One proline on this target draws much of the binder's attention: side chains from the second binding loop gather around it, with a tyrosine, an isoleucine and a glutamate nearby on the same surface. The target is the ABC-three component system middle component 5 from Aeromonas, and the binder is a nanobody of 118 residues. All structures and binding outcomes described here are computed, and none has been measured.

Target sequence: MLIYHPAFDAYHCILRMLAILNISNDIEVERARILDFYITFPSAASKIKMPIDLKMLKKEAKEHANIYRDPINPRATFREMQHIQEAAIKTLAATNMICKQGLKQGRMIITGSNQHTELTSSVTSFIDKMSPFIYILIQELSLIPLRGESGLKYRTNLMEYRYDTIKTNI
Starting nanobody: QVQLQESGGGLVQPGGSLRLSCAASGSGFTIMIAGWYRQVPGKERELVATINPGGDTLFADSARGRFTISRGNAKNTVYLQMNNLKPEDTAVYYCWSSFRYSRSQTTWGQGTQVTVSS

Predicted starting complex, target first:
């Protein structure tokens, strides 16, 4: 397919990552990549192994289904998004919006610098137009522990869990 | 520093109504997306309702049709109108919000008790 898709748009990914940081100002890079996938493909949340208290989100996700937009192979699509996500994260570090030392440890930590007025406006507008479902989904998923038998990596099945290594390809 | 203050909780008979308010304090903090969770002691918290700046909403199944969420943007306040209350609605209700131009994460209120007694 040679059509534009926001999942693979670097600027759109920067906006998505900043929206995630608005919800959690200190987050694992791996978690941020997972959350970014669900901002892009919210209907995929119908396949998450949800905790019982979140099963209404699973039901709501089915109402966001898009036959031709939804990934046939979520793991492959998630893997394809990696280089765009990493480019966006590196841009945030290069512009001092996240801590470079934190990134070396696999974490995105907001620096508190809001010196980029036009970008701040764009992020605010992006979040303003975000559906309540997508925002709540990301907020709830951000609170699930990343690792473990009940962890987000296990529940989403987007990322290899068996070897928990610190990925330093950023 | 922004704070959220809930009000409007209390004791009500089954079938009655309550209106909860959530007001943001602190200069320059405009409520962006906001909502309500509730929690019964010993149980996981439960989403009740969410509203974005454009007025789009999301309701839990338990609240849909009985509850309404709205914004008072001039007062920087979010409201939860709860009608036809049932004993199972008894809980502590917490508001939460994100804010425009803020470095802070989502902020939570201290909670307000709603009791629906037979």
């Amino acid at each position: 397919m040679l059509i534009y898709h926001p999942a693979f748009d670097a600027y759109h990914c920067i906006l998505r990552m900043l929206a995630i940081l608005n919800i959690s100002n200190d987050i694992e890079v791996e978690r941020a990549r997972i959350l970014d996938f669900y901002i892009t493909f919210p209907s995929a949340a119908s396949k998450i192994k949800m905790p019982i208290d979140l099963k209404m989100l699973k039901k709501e996700a089915k109402e966001h289904a898009n036959i031709y937009r939804d990934p046939i192979n979520p793991r492959a699509t998630f893997r394809e998004m990696q280089h765009i996500q990493e480019a966006a994260i590196k841009t945030l570090a290069a512009t001092n919006m996240i801590c470079k030392q934190g990134l070396k440890q696999g974490r995105m930590i907001i620096t508190g610098s809001n010196q980029h007025t036009e970008l701040t406006s764009s992020v605010t507008s992006f979040i303003d137009k975000m559906s309540p479902f997508i925002y709540i989904l990301i907020q709830e998923l951000s609170l699930i522990p990343l690792r473990g038998e009940s962890g987000l990596k296990y529940r989403t099945n987007l990322m290899e869990y068996r070897y928990d290594t610190i990925k330093t390809n950023i | 520093q922004v704070q959220l203050q809930e009000s409007g909780g209390g004791l009500v008979q089954p079938g009655g109504s309550l209106r909860l308010s959530c007001a943001a304090s602190g200069s320059g903090f405009t409520i962006m997306i906001a909502g309500w969770y509730r929690q019964v002691p010993g149980k996981e918290r439960e989403l009740v309702a969410t509203i974005n700046p454009g007025g789009d909403t999301l309701f839990a199944d338990s609240a849909r049709g009985r509850f309404t969420i709205s914004r008072g943007n001039a007062k920087n306040t979010v409201y939860l109108q709860m009608n036809n209350l049932k004993p199972e609605d008894t809980a502590v209700y917490y508001c939460w919000s994100s804010f425009r131009y803020s470095r802070s994460q989502t902020t939570w209120g201290q909670g307000t008790q709603v009791t629906v007694s037979s």

Residues are numbered sequentially along each chain as shown. The proline is the target's Pro132. In the starting model, the binder's Thr50, Asn52, Asp56 and Leu58, all in CDR2, rest against it. Ile33 in CDR1 and Trp96 in CDR3 meet the target's Tyr135, while the framework residues Tyr37 and Arg45 engage the target's Glu140 through a hydrogen bond and a salt bridge.

What happens to the starting nanobody with p.Ile33Leu + p.Pro53Ala? Ile33 sits in CDR1 against the target's Tyr135, and Pro53 sits in CDR2 against the target's Asp128.

Prediction: predicted affinity decreases sharply, and the starting design remains the best design so far. The model offers no trustworthy placement for either new side chain. Leucine is close to isoleucine in size and polarity, so the contacts do not explain so large a drop, and the two substitutions cannot be separated here.

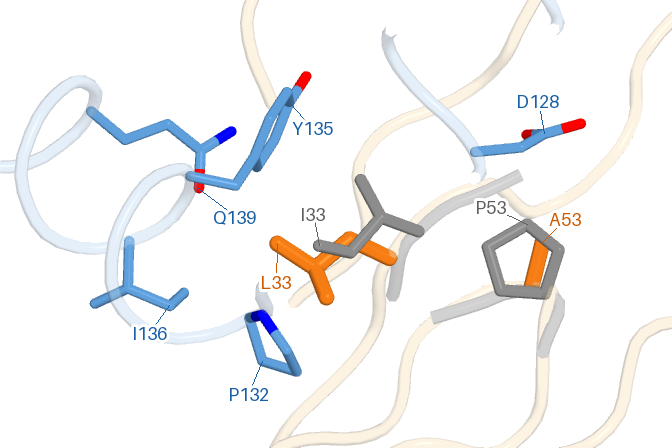
Close-up of p.Ile33Leu + p.Pro53Ala, with the old side chains in gray, the new ones in orange, and the target's Asp128, Pro132, Tyr135, Ile136 and Gln139 in blue. In every panel, a dashed line is a polar contact in that particular model; the text follows the consensus of the predictions, so the two can differ.

Can CDR2 take p.Thr50Asp + p.Leu58Arg? Thr50 lies against the target's Pro132 and Ile136; Leu58 covers those two as well as Met56 and Glu60.

Prediction: this mutant shows a large decrease in predicted affinity, so neither substitution is kept. No reliable bound arrangement emerges. A likely reason is that both changes put charge into a mostly nonpolar patch, though the pair does not show which one costs more.

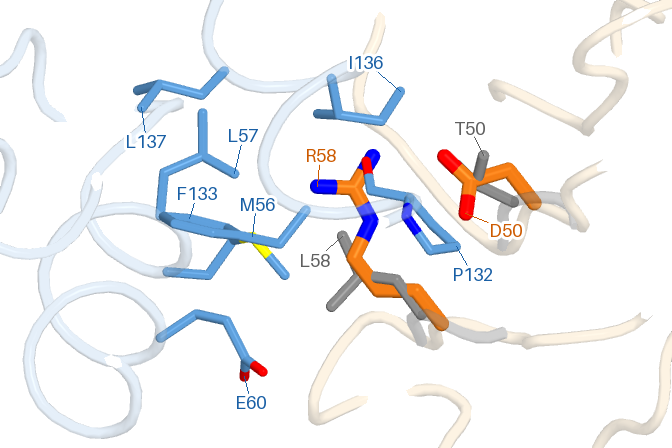
Close-up of p.Thr50Asp + p.Leu58Arg, laid onto the earlier design's pose, with the target's Met56, Glu60, Pro132 and Ile136 among the residues drawn.

What if the same two positions carry p.Thr50Glu + p.Leu58Pro? The old contacts are again Pro132 and Ile136 for Thr50, and Met56, Glu60, Pro132 and Ile136 for Leu58.

Prediction: again predicted affinity decreases by a large margin, and the starting design stays in front. The modelled complex is too uncertain to assign new contacts. Glutamate brings a charge to the nonpolar patch, and proline offers less side chain than leucine to cover it; either could plausibly contribute.

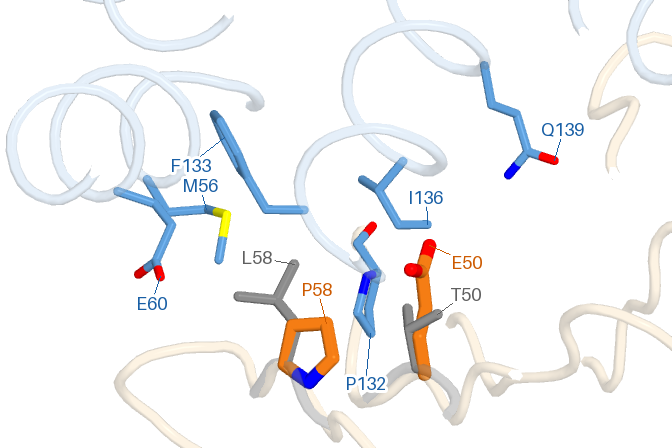
Close-up of p.Thr50Glu + p.Leu58Pro, laid onto the earlier design's pose, with the target's Met56, Glu60, Pro132 and Ile136 among the residues drawn.

Does p.Thr50Leu + p.Trp96Leu suit the site, given that both new side chains are nonpolar? Thr50 touches the target's Pro132 and Ile136, and Trp96, in CDR3, lies against Tyr135 and Ile136.

Prediction: there is a steep fall in predicted affinity, and the mutant is set aside. Neither leucine receives a dependable position. Charge cannot be the cause this time; the loss of tryptophan's broad aromatic surface beside Tyr135 is a reasonable suspect, but the bulkier residue at position 50 may matter too.

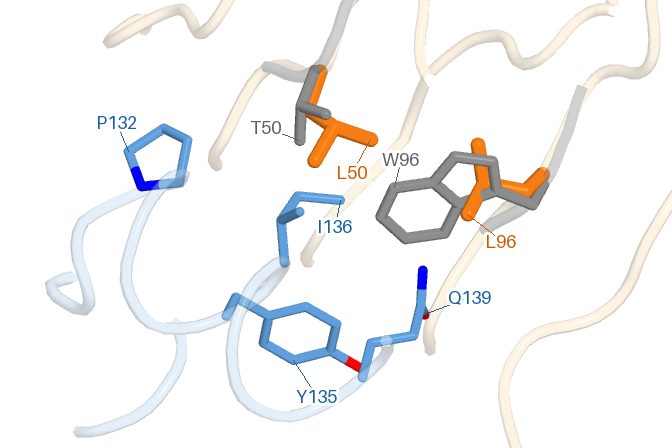
Close-up of p.Thr50Leu + p.Trp96Leu, laid onto the earlier design's pose, with the target's Pro132, Tyr135, Ile136 and Gln139 drawn.

How does p.Ile33Met fare on its own? The old isoleucine, in CDR1, rests on the target's Tyr135.

Prediction: predicted affinity increases, and p.Ile33Met is carried forward in the new best design so far. Met33 keeps Tyr135 and adds Met130 and Pro132. Elsewhere Leu58 gains Phe133 but loses Met56, and Gln105 lets go of Ile23. The likely benefit is methionine's longer, flexible side chain, which can cover more of this nonpolar surface.

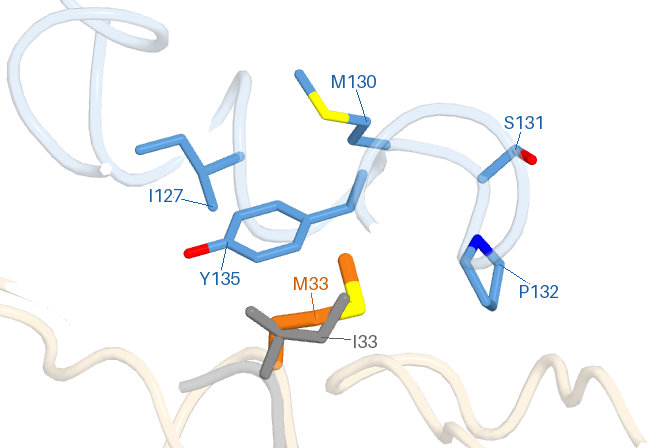
Close-up of p.Ile33Met, with the target's Ile127, Met130, Ser131, Pro132 and Tyr135 drawn.

With Met33 in place, what does p.Pro53Ala + p.Thr106Asn do? Pro53 lies against the target's Asp128, while Thr106, in CDR3, hydrogen-bonds to Tyr135.

Prediction: the mutant loses predicted affinity, plainly but not drastically, and the Met33 design remains the best design so far. The nanobody settles in a different pose, where Ala53 only grazes the target's Ser142 and Leu143 and Asn106 rests against Asn22. Exchanging the old contacts for these may explain the decrease, but the pair alone does not divide the blame.

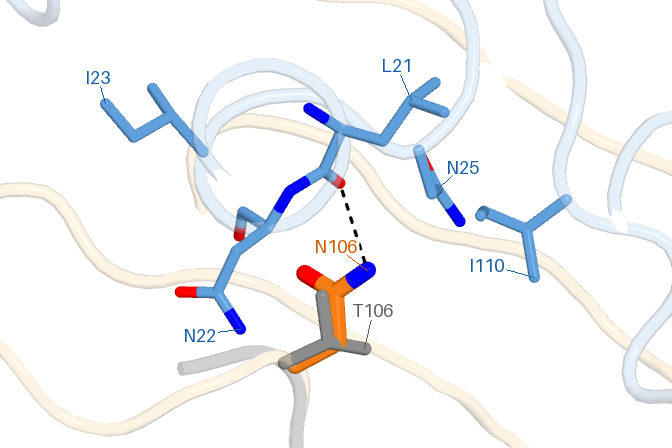
Close-up of p.Thr106Asn, with the old binder laid onto the new pose and the target's Leu21, Asn22, Ile23, Asn25 and Ile110 drawn.

Can Gly54 become an acid, as p.Gly54Asp? This CDR2 glycine comes only lightly into contact with the target's Asp128.

Prediction: predicted affinity decreases greatly, so Gly54 stays. The model no longer settles on a convincing complex. The simplest inference is repulsion, since the substitution brings a second negative charge close to the target's Asp128.

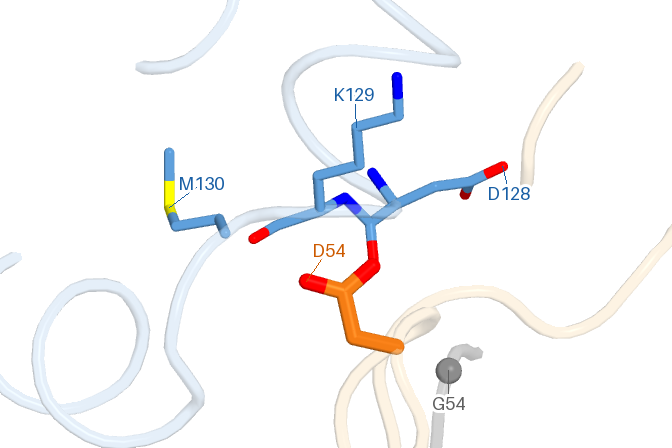
Close-up of p.Gly54Asp, laid onto the earlier design's pose, with the target's Asp128, Lys129 and Met130 drawn.

What does p.Pro53Ala do without a partner? In the Met33 design, Pro53 rests on the target's Asp128.

Prediction: predicted affinity decreases plainly, and the proline is retained. The pose shifts, leaving Ala53 with slight contact to the target's Ser142 and Leu143, while Met32 loses Thr124. Alanine's smaller side chain probably fills less of the space beside Asp128. This mutant shows that p.Pro53Ala is unfavorable by itself in the Met33 background.

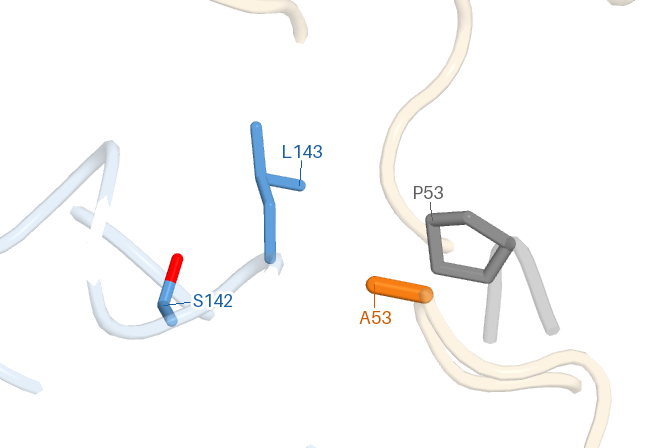
Close-up of p.Pro53Ala, with the old binder laid onto the new pose and the target's Ser142 and Leu143 drawn.

Would p.Met33Arg + p.Thr57Ile be tolerated? Met33 covers the target's Met130, Pro132 and Tyr135, and Thr57, in CDR2, makes only slight contact with Pro132.

Prediction: the computed result is a large decrease in affinity, and Met33 and Thr57 both remain. Neither replacement can be placed with confidence. Arginine's charge is a poor match for the nonpolar surface that methionine covers, which may be the main cost, although p.Thr57Ile is not tested separately.

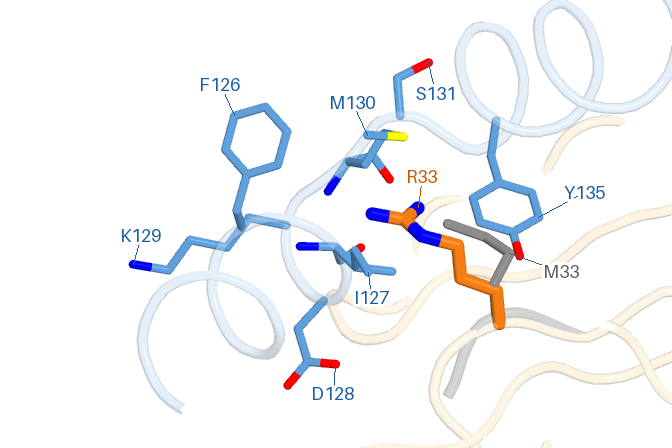
Close-up of p.Met33Arg, laid onto the earlier design's pose, with the target's Met130 and Tyr135 among the residues drawn.

What follows from p.Asp56Arg? Asp56 is a CDR2 residue lying against the target's Pro132.

Prediction: predicted affinity drops a long way, so the aspartate is kept. No credible set of new contacts appears. Arginine is much longer than aspartate and may not fit the space beside Pro132; the reversed charge could also play a part.

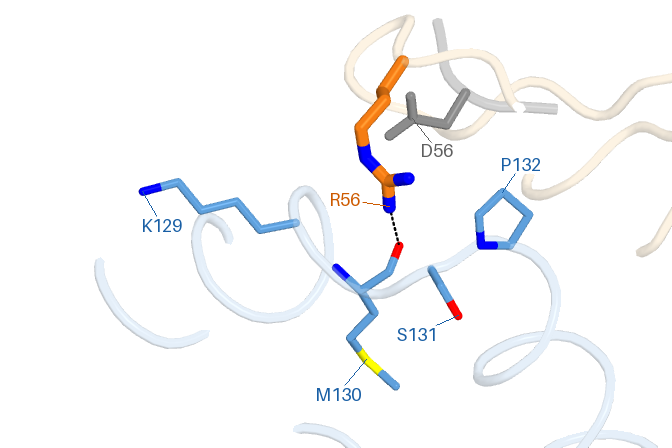
Close-up of p.Asp56Arg, with the target's Lys129, Met130, Ser131 and Pro132 drawn.

How does the site respond to p.Asn52Ala + p.Asp56Tyr? Asn52's side chain hydrogen-bonds to the backbone of the target's Met130 and also rests on Pro132, which Asp56 touches too.

Prediction: for this mutant the decrease in predicted affinity is large, and the Met33 design still leads. The model cannot settle how the altered loop meets the target. Alanine cannot make asparagine's side-chain hydrogen bond, a probable cost, while the bulky tyrosine may add another.

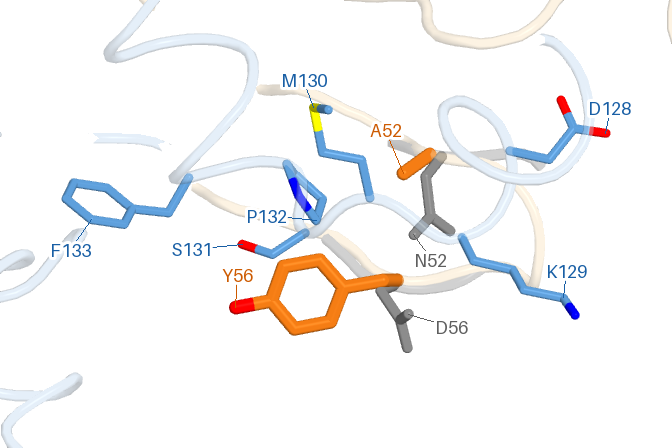
Close-up of p.Asn52Ala + p.Asp56Tyr, laid onto the earlier design's pose, with the target's Met130 and Pro132 among the residues drawn.

Do two small changes in CDR3, p.Ser102Asn + p.Ser104Gly, make a difference? Ser102 lightly meets the target's Thr120, and Ser104 lightly meets Asn22.

Prediction: they do, as predicted affinity decreases strongly and both serines stay. No well-defined complex is recovered. Contacts this slight do not account for the size of the loss; added loop flexibility from glycine is one possibility, no more.

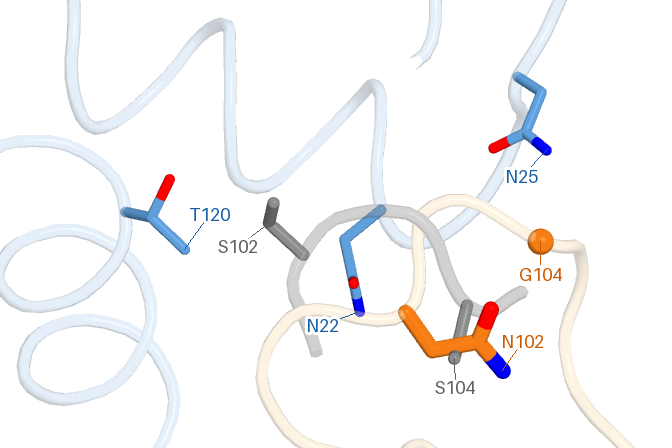
Close-up of p.Ser102Asn + p.Ser104Gly, laid onto the earlier design's pose, with the target's Asn22, Asn25 and Thr120 drawn.

What becomes of CDR2 with p.Asp56Ile + p.Leu58Asn? Asp56 rests on the target's Pro132, and Leu58 now covers Glu60, Pro132, Phe133 and Ile136.

Prediction: a plain decrease in predicted affinity leaves the best design so far unchanged. The binder adopts another pose, in which Ile56 has no lasting contact with the target and Asn58 hydrogen-bonds to Asp26. Losing leucine's nonpolar cover is a likely cost that the new hydrogen bond does not appear to repay, but the effects of the two substitutions remain entangled.

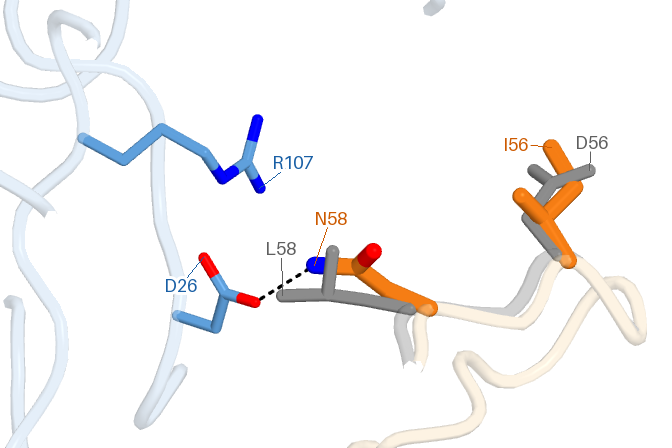
Close-up of p.Asp56Ile + p.Leu58Asn, with the old binder laid onto the new pose and the target's Asp26 and Arg107 drawn.

Can a large aromatic residue replace the asparagine, as p.Asn52Tyr? Asn52 still holds the backbone of the target's Met130 by a hydrogen bond and touches Pro132.

Prediction: predicted affinity decreases markedly, and Asn52 is kept. The model gives no firm position for Tyr52. Its side chain is far larger than asparagine's, so crowding is a sensible inference, and here no second substitution clouds the result.

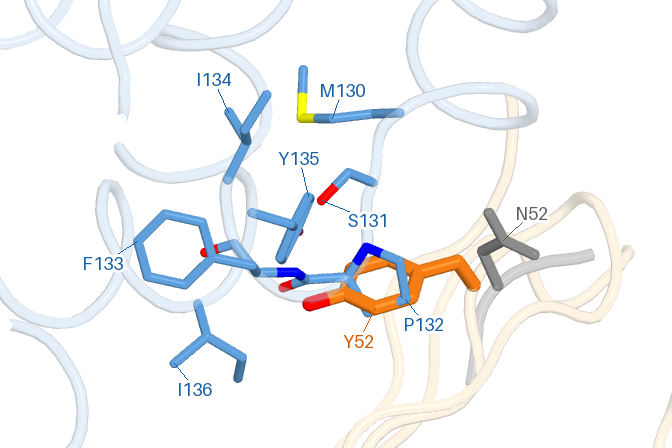
Close-up of p.Asn52Tyr, laid onto the earlier design's pose, with the target's Met130 and Pro132 among the residues drawn.

What does p.Arg100Leu + p.Thr106Ser bring to CDR3? In the Met33 design, Arg100 rests on the target's Thr124, and Thr106 hydrogen-bonds to Tyr135.

Prediction: predicted affinity increases, and both substitutions join p.Ile33Met in the new best design so far. Leu100 lightly touches Asn22, Thr120, Val123, Thr124 and Ile127, while Ser106 hydrogen-bonds to Gln139. Ser98 gains contact with Tyr135, and Tyr101's backbone hydrogen-bonds to Asn22; Tyr37 no longer rests on Glu140. Uncharged leucine may suit the nonpolar part of this surface better than arginine, but the pair shares the credit.

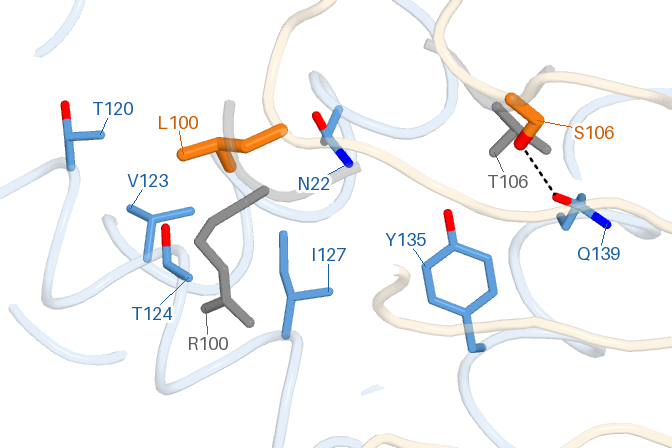
Close-up of p.Arg100Leu + p.Thr106Ser, with the target's Asn22, Thr124, Ile127, Tyr135 and Gln139 among the residues drawn.

How does this improved design take p.Asn52Ala + p.Ser104Thr? Asn52 hydrogen-bonds to the backbone of the target's Met130 and rests on Pro132; Ser104 has no lasting target contact.

Prediction: predicted affinity decreases heavily, and neither substitution is adopted. Ala52 only skims Met130 and Pro132, and Thr104 still finds no steady partner. Gly54's backbone gains a hydrogen bond to Asp128, Ser98 gains one to Tyr135, and Trp96 reaches Gln139, but Tyr101 loses its contacts with Asn22. The missing side-chain hydrogen bond at position 52 probably contributes, though p.Ser104Thr may too.

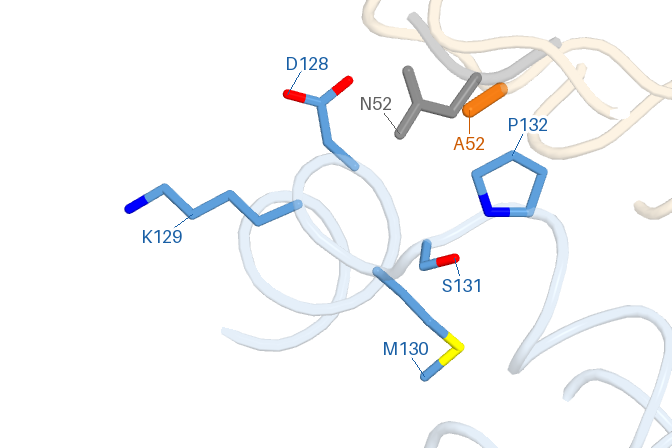
Close-up of p.Asn52Ala, with the target's Asp128, Lys129, Met130, Ser131 and Pro132 drawn.

The overall best design therefore carries p.Ile33Met + p.Arg100Leu + p.Thr106Ser. Its predicted affinity is far higher than the starting nanobody's, and its modelled interface is held with moderate confidence.

Final nanobody: QVQLQESGGGLVQPGGSLRLSCAASGSGFTIMMAGWYRQVPGKERELVATINPGGDTLFADSARGRFTISRGNAKNTVYLQMNNLKPEDTAVYYCWSSFLYSRSQSTWGQGTQVTVSS

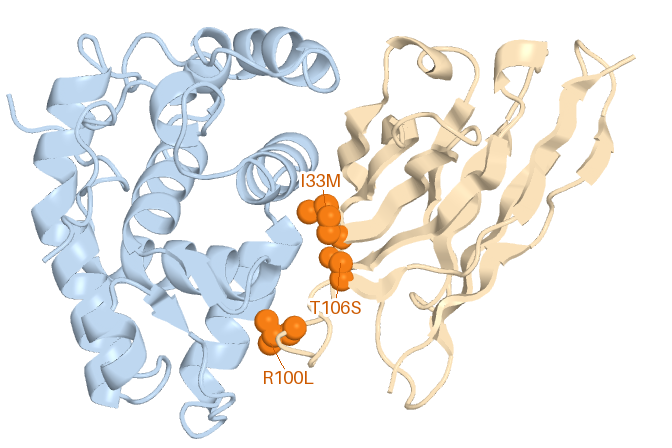
The whole final complex, with the target in pale blue, the binder in pale orange, and the side chains that differ from the start as orange spheres.

What, then, does this target want from a binder? The predictions favor a well-fitted CDR2 around the target's Pro132. Asn52 should keep its polar side chain, which reaches the backbone of Met130: tyrosine fails there alone, and alanine fails in both pairs that include it. Pro53 is better than alanine, Gly54 should not become aspartate beside the target's Asp128, and a compact Asp56 is preferred to arginine, with isoleucine and tyrosine also doing poorly in pairs. Thr50 and Leu58 appear to suit the nonpolar ground near Pro132 and Ile136, but their replacements are only tried in combination, so that lesson is less certain.

At position 33, the predictions favor a long, flexible, nonpolar side chain: methionine beats isoleucine directly, while arginine fails only alongside another change. In CDR3, Trp96 offers aromatic surface to Tyr135 and Ile136, and its value is suggested rather than isolated. Leu100 and Ser106 work well together, with neither proven separately. Ser102 and Ser104 are best altered cautiously, since the pairs that change them do badly for reasons the contacts leave open. Tyr101, which reaches Leu18 and Asn22 in the final model, is untested but looks worth keeping. Above all, the predictions advise against putting charge on the nonpolar patch or a negative charge next to Asp128.